The surface covered by this antibody Fv comprised a helix, the loop following it and part of another helix, with charged and nonpolar side chains lying close together. It belonged to a bacterial DUF6471 domain-containing protein.

Target sequence: MKMPEDWNQRATAILKSILTRRNIKYHELARMLNGIGIDETQGSISNKISRGTFSFAFFIQCMEVLNINEVRLD

Starting design: VH: EVQLVQSGAEVKKPGASVKVSCKASGYTSTAYLIHWVRQAPGQGLEWIGYIRPLDGKTTYRRKFQGRVTMTADTSTSTVYMELSSLRSEDTAVYYCARLEITPRGIFLLYWGQGTLVTVSS VL: DVQVTQSPSSLSASVGDRVTITCRSSQSVEEDNLNVTISWYLHKPGKAPQLLIYEQTTRASGVPDRFSGSGSGTDFTLTISSLQPEDFATYYCQQSLLARLTFGQGTKVEIK

The predicted pose of the binder on its target:
């Protein structure tokens, strides 16, 4: 039986695909997060997203600044 | 349309406190920061701080640390700025403003009408 | 702390004049890890401030094209190419560091 090899890669892929579809660069995401009082940087975001170990709270903050109410996981 | 409507003018004596309200309408998100800015007569604009209504996070300019308290009531879409130990130099028009968020920048676009606070004996 | 210095403090001009206002920041907007941005506002007595320019050069919606912003690093300029009667006001540059804001001291543009 073949199982998914890395849940972190799936988390990365979901967030990256949302940003790509919206044409949002990492520095732009950091700026928007700063606009709701979250002290993020482009470098920190790049590391979090590439590792795929970002918190669900971080994901929710990203959805907030992107005005996204629903996310499909498939 | 986004609107910020402030409470009316106030006259206070030195040593008292004042609490100015700012009622928001035209949007629902509580994550937008509400900033407070004042202008004393003959002076420039002066940033006081901000509040995030969602969870009450605040950041104050150091000059006001210890004298300013910002609070939010999300059930009424209202934020408050309270300034204590008032002095004559606190006489000013106080504005609330919403910090806008775009990929291209963050800035103050929507402002309240201003609240004149006069401190006199 | 970020500090912002405007020049001049005031100026006198006539309708049709080209007006230039400068703003100097203690922190460079080219430092990626600081997320510093520059905005320009117009303020008239009895009215709330009005946004003119954000992110150094981007004109806000509805702002006439006679207003332009330029500059990089620590030095920024607001230019009014042909001053109109409604442009007599006080102008402020404003720097954001993350979400903390700092206003310049203002430049009053008066009728000559």
């Amino acid at each position: 039986m073949k199982m998914p090899e890395d849940w972190n890669q799936r988390a990365t892929a979901i967030l990256k695909s949302i940003l790509t579809r919206r044409n949002i660069k990492y520095h732009e995401l950091a700026r928007m997060l700063n606009g709701i009082g979250i002290d993020e940087t482009q470098g920190s975001i790049s590391n979090k997203i590439s590792r795929g170990t970002f918190s669900f709270a971080f994901f929710i903050q990203c959805m907030e600044v992107l005005n996204i109410n629903e996310v499909r996981l498939d | 349309e986004v609107q910020l409507v402030q409470s009316g003018a106030e006259v206070k004596k030195p040593g008292a406190s004042v609490k100015v309200s700012c009622k928001a309408s035209g949007y629902t998100s509580t994550a937008y920061l509400i900033h407070w800015v004042r202008q004393a007569p003959g002076q420039g604009l002066e940033w006081i701080g901000y509040i995030r209504p969602l969870d009450g996070k605040t950041t104050y300019r150091r000059k006001f640390q210890g004298r300013v308290t910002m609070t939010a009531d999300t059930s009424t879409s209202t934020v408050y700025m309270e300034l204590s130990s008032l002095r004559s130099e606190d006489t000013a028009v106080y504005y609330c403003a919403r910090l806008e968020i775009t990929p291209r920048g963050i800035f103050l676009l929507y402002w309240g009408q201003g609240t004149l606070v006069t401190v006199s004996s | 702390d970020v500090q912002v210095t405007q020049s001049p403090s005031s100026l006198s001009a006539s309708v049709g004049d080209r007006v230039t206002i400068t703003c100097r920041s203690s922190q460079s907007v080219e430092e990626d890890n600081l997320n510093v941005t520059i905005s320009w506002y117009l303020h008239k007595p009895g009215k709330a401030p009005q946004l003119l320019i954000y992110e150094q050069t981007t004109r806000a919606s509805g702002v006439p094209d006679r207003f332009s912003g330029s500059g990089s690093g620590t030095d920024f300029t607001l230019t009014i190419s042909s001053l109109q009667p409604e442009d007599f006001a006080t102008y402020y540059c404003q720097q954001s560091l993350l979400a903390r804001l700092t206003f310049g001291q203002g430049t009053k543009v008066e009728i000559k």

Every structure and every change in binding came from prediction, not experiment. Residues are numbered sequentially along each chain, and those labelled neither heavy nor light belong to the target. Each round began from the best design so far, called the parent.

Round 1 made two mutations in CDR-H3, heavy I101Y and I106L. Heavy Ile101 had rested against target Met32 and Gly35, and heavy Ile106 against Gly35. When introduced into this binder, the pair improved predicted binding, and the variant became the parent. The tyrosine kept the old contacts and reached Ile36 and Val65, while the leucine added Arg31 and Asn34. Broader coverage probably outweighed the loss of contact between heavy Ala31 and Ile36, although neither mutation could be credited alone.

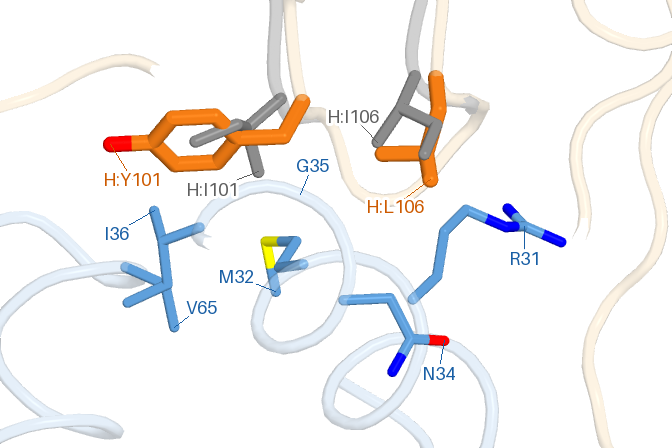
Heavy I101Y and I106L, with old side chains gray, new ones orange, and target Arg31, Met32, Asn34, Gly35, Ile36 and Val65 blue. In every panel, a dashed line is a polar contact in that particular model; the discussion ignores those that don't recur across predictions.

Round 2 combined heavy L99R and R104L. Heavy Leu99 had lain against target Gly35, whereas heavy Arg104 only grazed Arg31. In the model, the pair appeared to impair binding severely. No reliable complex emerged. Glycine leaves the helix backbone exposed, and a long, charged arginine may have been hard to bury against it.

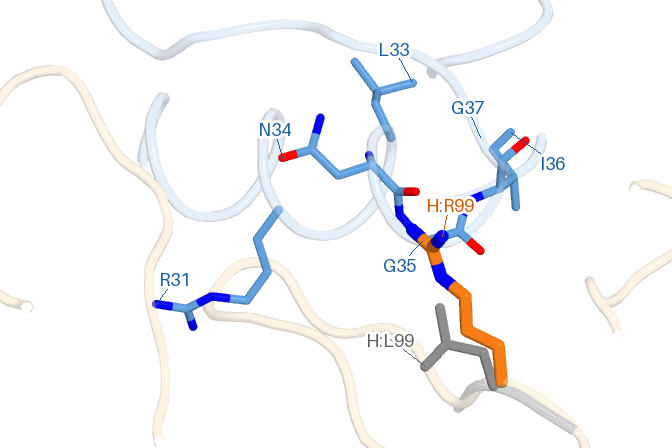
Heavy L99R, laid onto the parent's pose, near target Arg31 and Leu33 through Gly37.

Round 3 introduced heavy P103K and light N35K. Heavy Pro103 had nestled among target Ile24, Glu28 and Met32, its backbone hydrogen-bonded to Arg31. Light Asn35 had touched Arg31 and hydrogen-bonded to the His27 backbone. After these mutations, the binder showed a large loss in predicted affinity. Its placement became uncertain, plausibly because two positive charges arrived near Arg31 just as CDR-H3 lost a stiffening proline.

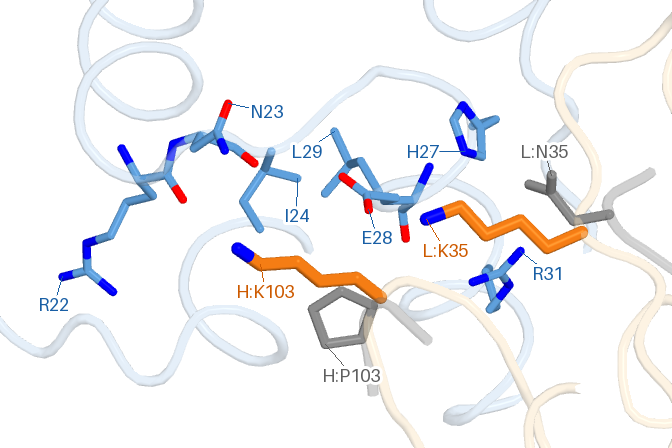
Heavy P103K and light N35K, laid onto the parent's pose, near target Ile24, His27, Glu28 and Arg31.

Round 4 paired heavy L33S with T102Y. Heavy Leu33, in CDR-H1, had covered target Gly35, Ile36 and Gly37 at the end of the helix, and heavy Thr102 had brushed Arg31 and Met32. The computed result was a steep regression from the parent. No dependable contacts could be assigned. Serine may have been too small and polar to cover the helix end, or the tyrosine too bulky for its site.

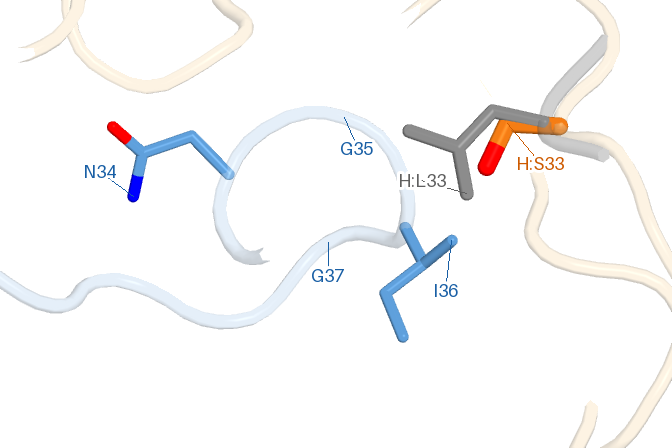
Heavy L33S, laid onto the parent's pose, beside target Asn34 through Gly37.

Round 5 made one mutation, heavy K57H, at a CDR-H2 lysine that lightly touched target Gly37. Introduced into this binder, it greatly impaired predicted binding. The model found no convincing arrangement of the complex. So faint a contact did not explain the loss, although histidine lacks both the reach and the dependable charge of lysine.

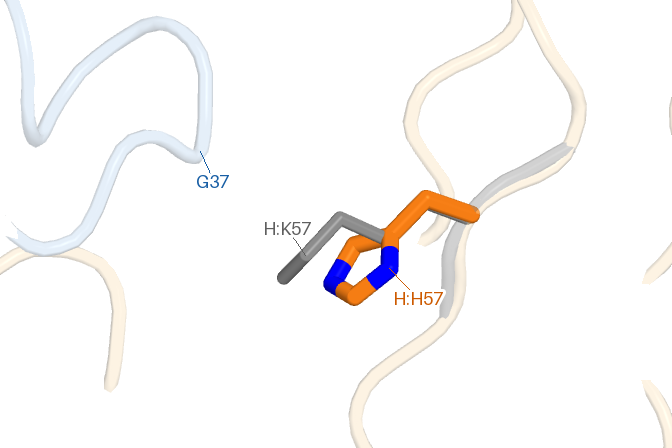
Heavy K57H, laid onto the parent's pose, beside target Gly37.

Round 6 introduced heavy L33T and L99Y, replacing two leucines that met at target Gly35. The pair appeared to weaken modelled binding sharply, and the binder could not be placed with confidence. A short polar residue and a large aromatic one were probably poor substitutes for two leucines fitted against the backbone.

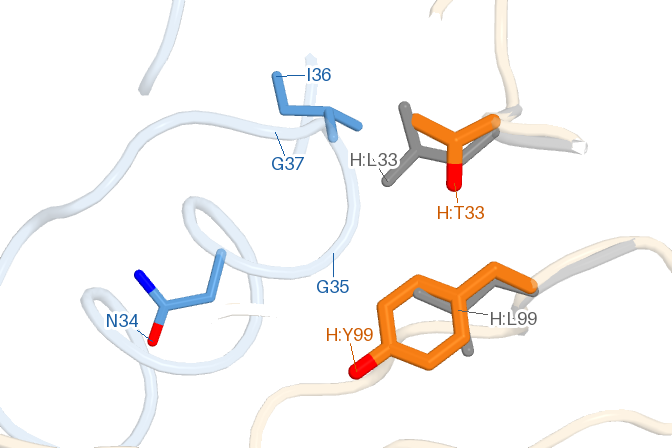
Heavy L33T and L99Y, laid onto the parent's pose, beside target Asn34 through Gly37.

Round 7 combined heavy L33N, at the leucine covering the helix end, with heavy T102I, at the threonine skimming target Arg31 and Met32. Afterward, predicted affinity fell far below the parent's. There was again no trustworthy structure. Asparagine is close to leucine in size, suggesting that polarity was a problem, though the isoleucine may have contributed.

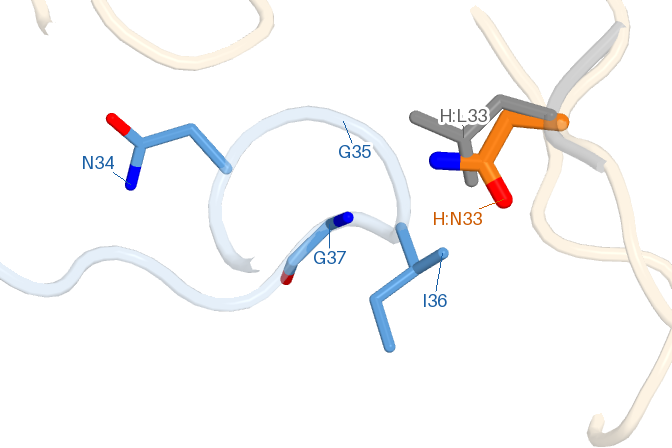
Heavy L33N, laid onto the parent's pose, beside target Asn34 through Gly37.

Round 8 changed the same leucine with heavy L33F and added heavy Y50N, at a CDR-H2 tyrosine that grazed target Gly37. The prediction was a regression from the parent. Phenylalanine retained Ile36 and Gly37 but lost Gly35, and the asparagine made no lasting contact. Heavy Arg52 also lost its hydrogen bond to the Gly37 backbone. Gains elsewhere, including a hydrogen bond from heavy Ser29 to Glu64, apparently could not offset a poorer fit around the glycines.

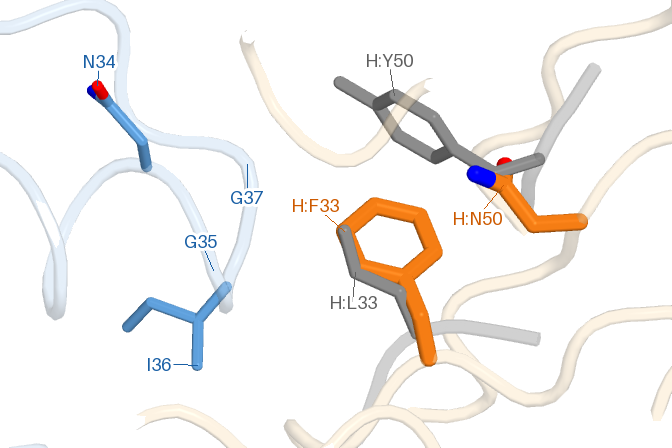
Heavy L33F and Y50N with target Asn34 through Gly37.

Round 9 introduced heavy Y101K and L106G. The tyrosine had covered target Met32, Gly35, Ile36 and Val65, and the leucine Arg31, Asn34 and Gly35. In this binder, the pair impaired predicted binding. Lysine formed a salt bridge with Glu64 but gave up Met32 and Val65, while glycine held no steady contact. The new charge pair seemingly did not repay the lost nonpolar packing.

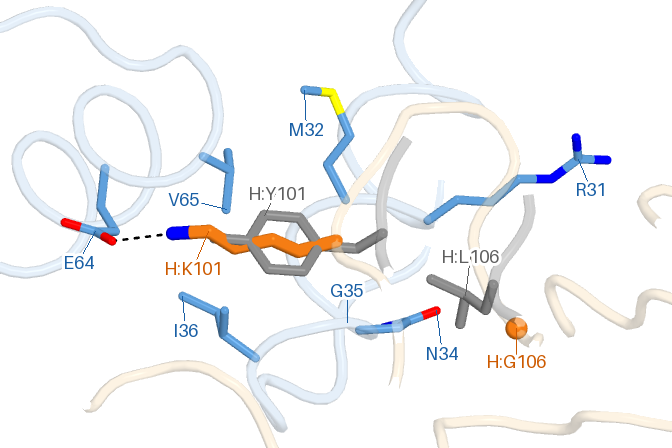
Heavy Y101K and L106G with target Arg31, Met32, Gly35, Ile36, Glu64 and Val65.

Round 10 made heavy L99S and L106H, replacing both CDR-H3 leucines that lay against target Gly35. The mutations appeared to damage computed binding badly, leaving no well-defined complex. Polar groups pressed against this part of the helix would probably shed water without finding good hydrogen-bond partners.

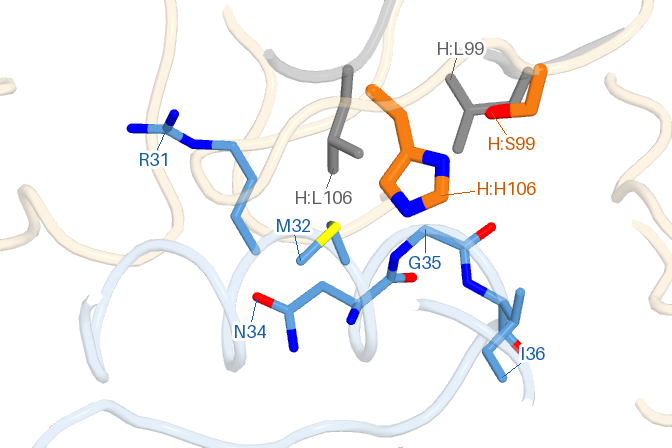
Heavy L99S and L106H, laid onto the parent's pose, near target Arg31, Met32 and Asn34 through Ile36.

Round 11 paired heavy Y101W, at the tyrosine spanning target Met32, Gly35, Ile36 and Val65, with heavy T102V, at the fringe of Arg31 and Met32. After these mutations, the binder lost predicted affinity relative to the parent. Both new residues had the same neighbours as the old, so the contacts offered no explanation.

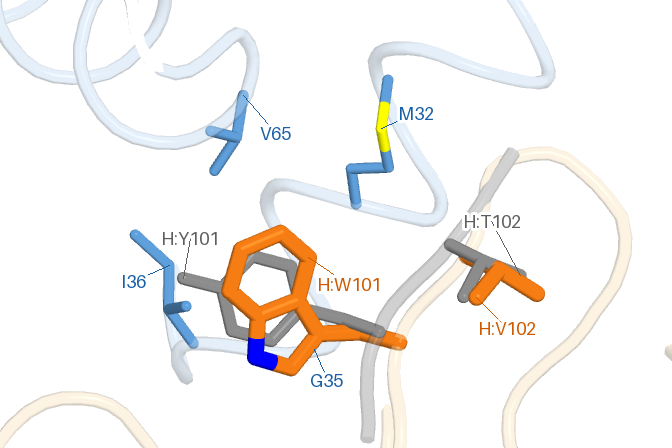
Heavy Y101W and T102V with target Met32, Gly35, Ile36 and Val65.

Round 12 introduced light A99L in CDR-L3, where the alanine had just reached target Asn34. The computed outcome was a large regression, with no credible placement of the binder. The alanine probably occupied a space too tight for leucine.

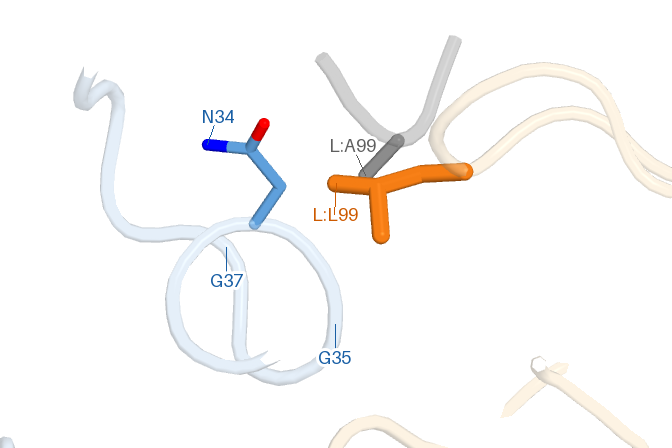
Light A99L, laid onto the parent's pose, near target Asn34, Gly35 and Gly37.

Round 13 made light N33D and L34Q in CDR-L1. Light Asn33 had brushed target Thr41, Gln42 and Gly43, while light Leu34 had no stable contact. Once introduced, the pair improved predicted binding, and both were carried forward. The aspartate grazed His27, the glutamine remained without a steady partner, and light Asn35 no longer rested on Arg31. These contacts did not account for the gain, though negative charge near His27 and Arg31 may have helped.

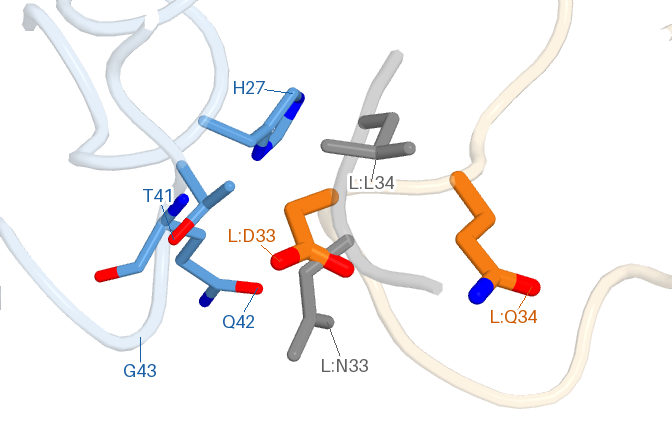
Light N33D and L34Q with target His27, Thr41, Gln42 and Gly43.

Round 14 combined heavy G105N and L108I. Heavy Gly105 had lightly touched target Arg31, and heavy Leu108 had no persistent contact. In the model, the pair appeared to impair binding greatly. Neither new residue engaged the target, and heavy Pro103 lost both its contact with Ile24 and its backbone hydrogen bond to Arg31. The mutations may have reshaped CDR-H3, since glycine permits turns that most residues resist.

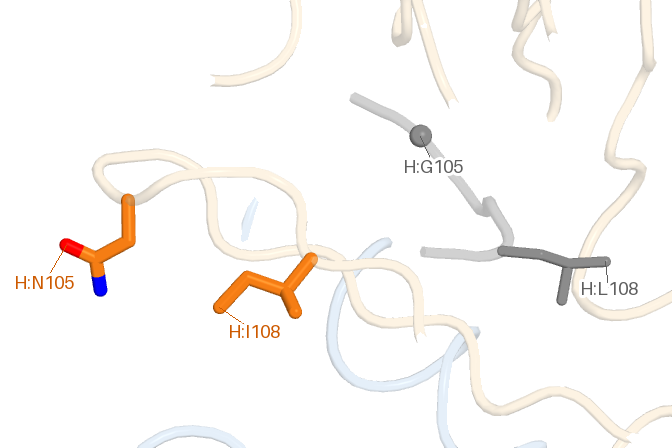
Heavy G105N and L108I, with the parent laid onto the new pose and no target residue near enough to draw.

Round 15 introduced light L98S at a CDR-L3 leucine that had leaned on target Asp39. After this mutation, the binder showed a gain in predicted affinity and became the parent. The serine formed a hydrogen bond with Asn34. The likely benefit was twofold: a polar partner for that amide, and removal of a greasy side chain from a carboxylate that prefers water.

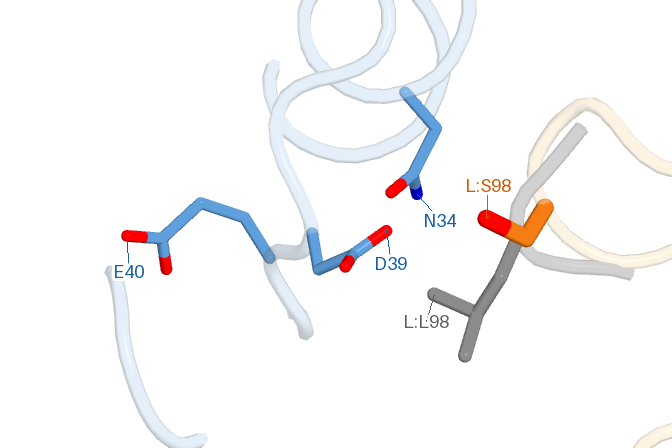
Light L98S with target Asn34, Asp39 and Glu40.

Round 16 made heavy L99G and Y101G, removing side chains that together covered target Met32, Gly35, Ile36 and Val65. The predicted result was a severe regression. The binder adopted a different pose, with the glycines making only glancing contacts among Ser17, Thr20 and Arg21. Lost packing and a looser loop probably left too little to hold the original arrangement.

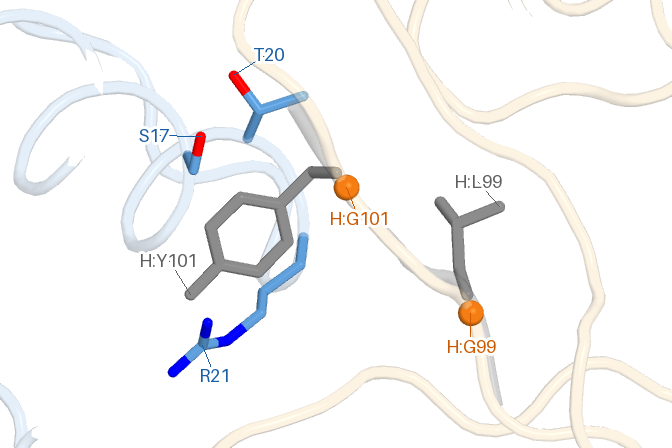
Heavy L99G and Y101G, with the parent laid onto the new pose, near target Ser17, Thr20 and Arg21.

Round 17 paired heavy R104K with light T37I. Both old residues had grazed target Arg31, and the arginine also Glu28. Introduced into this binder, the pair had essentially no effect on predicted binding, so the parent was retained. The lysine formed a salt bridge with Glu28, while the isoleucine still only skimmed Arg31. A salt bridge at the rim may have gained little in competition with water.

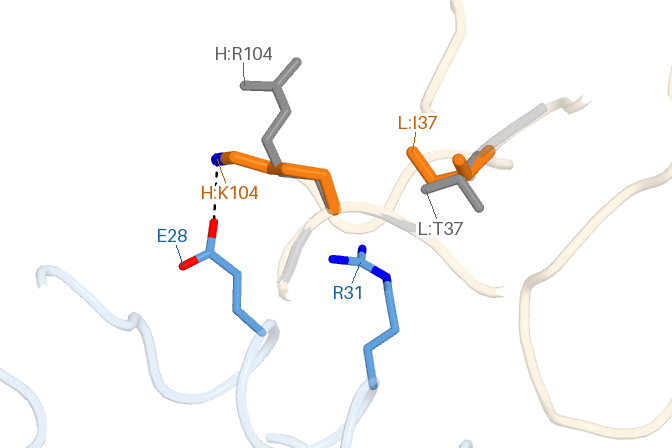
Heavy R104K and light T37I with target Glu28 and Arg31.

Round 18 combined heavy T102I with light D32E. The threonine had brushed target Arg31 and Met32, and the aspartate His27 and Gln42. The pair appeared to impair modelled binding. Isoleucine kept the same faint contacts, and glutamate retained only Gln42, changes too small to explain the loss. The complex survived with heavy Ile102, however, which hinted that heavy L33N had been the more disruptive mutation in round 7.

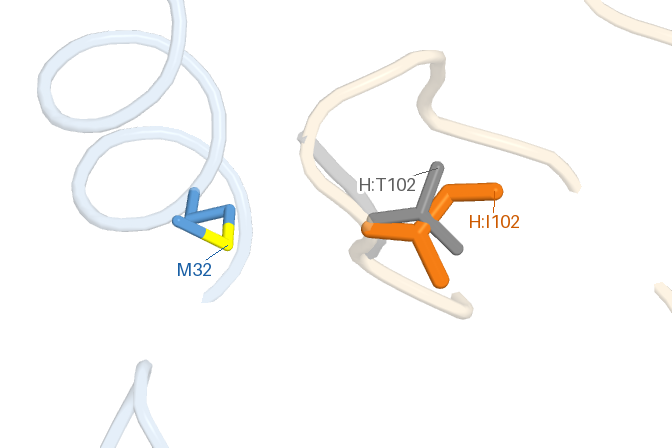
Heavy T102I with target Met32.

The best design was the product of round 15, carrying heavy I101Y and I106L with light N33D, L34Q and L98S. It was predicted to bind far better than the starting design, through a confidently modelled interface.

Final design: VH: EVQLVQSGAEVKKPGASVKVSCKASGYTSTAYLIHWVRQAPGQGLEWIGYIRPLDGKTTYRRKFQGRVTMTADTSTSTVYMELSSLRSEDTAVYYCARLEYTPRGLFLLYWGQGTLVTVSS VL: DVQVTQSPSSLSASVGDRVTITCRSSQSVEEDDQNVTISWYLHKPGKAPQLLIYEQTTRASGVPDRFSGSGSGTDFTLTISSLQPEDFATYYCQQSLSARLTFGQGTKVEIK

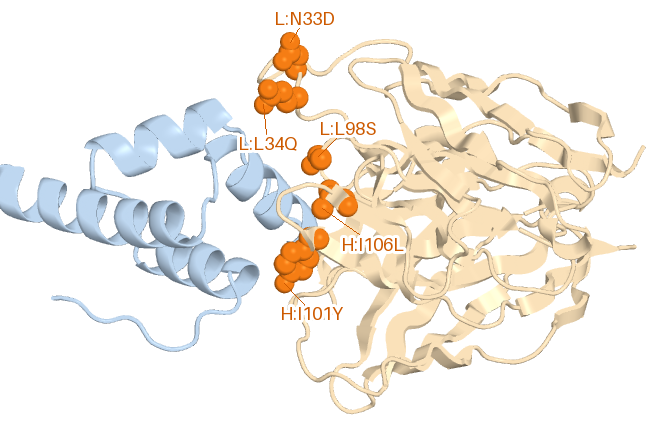
The whole final complex, with the target pale blue, the binder pale orange and side chains that differ from the start as orange spheres.

Against this target, the predictions favored a close nonpolar cover over the helix end at Gly35, Ile36 and Gly37. Heavy Leu33, Leu99 and Leu106 supplied it, while heavy Tyr101 extended it to target Met32 and Val65. Heavy Pro103 fitted against Ile24, Glu28 and Met32 and offered its backbone to Arg31.

Around this core, the predictions favored polar partners. Heavy Arg52 hydrogen-bonded to the backbone of Ile36 and Gly37, heavy Ser29 to Glu64, and light Ser98 to Asn34. Light Asn35 engaged His27 and Arg31, and in the final complex heavy Lys57 formed a salt bridge with Asp39.

The predictions disfavored variants that replaced the central leucines or tyrosine, whether with polar, charged, tiny or larger aromatic residues, although those mutations always came in pairs. They also argued against trading packing for a salt bridge, enlarging light Ala99, exchanging heavy Lys57 for histidine, or disturbing the turn around heavy Pro103 and heavy Gly105. A residue that scarcely touched the target was not necessarily free to change.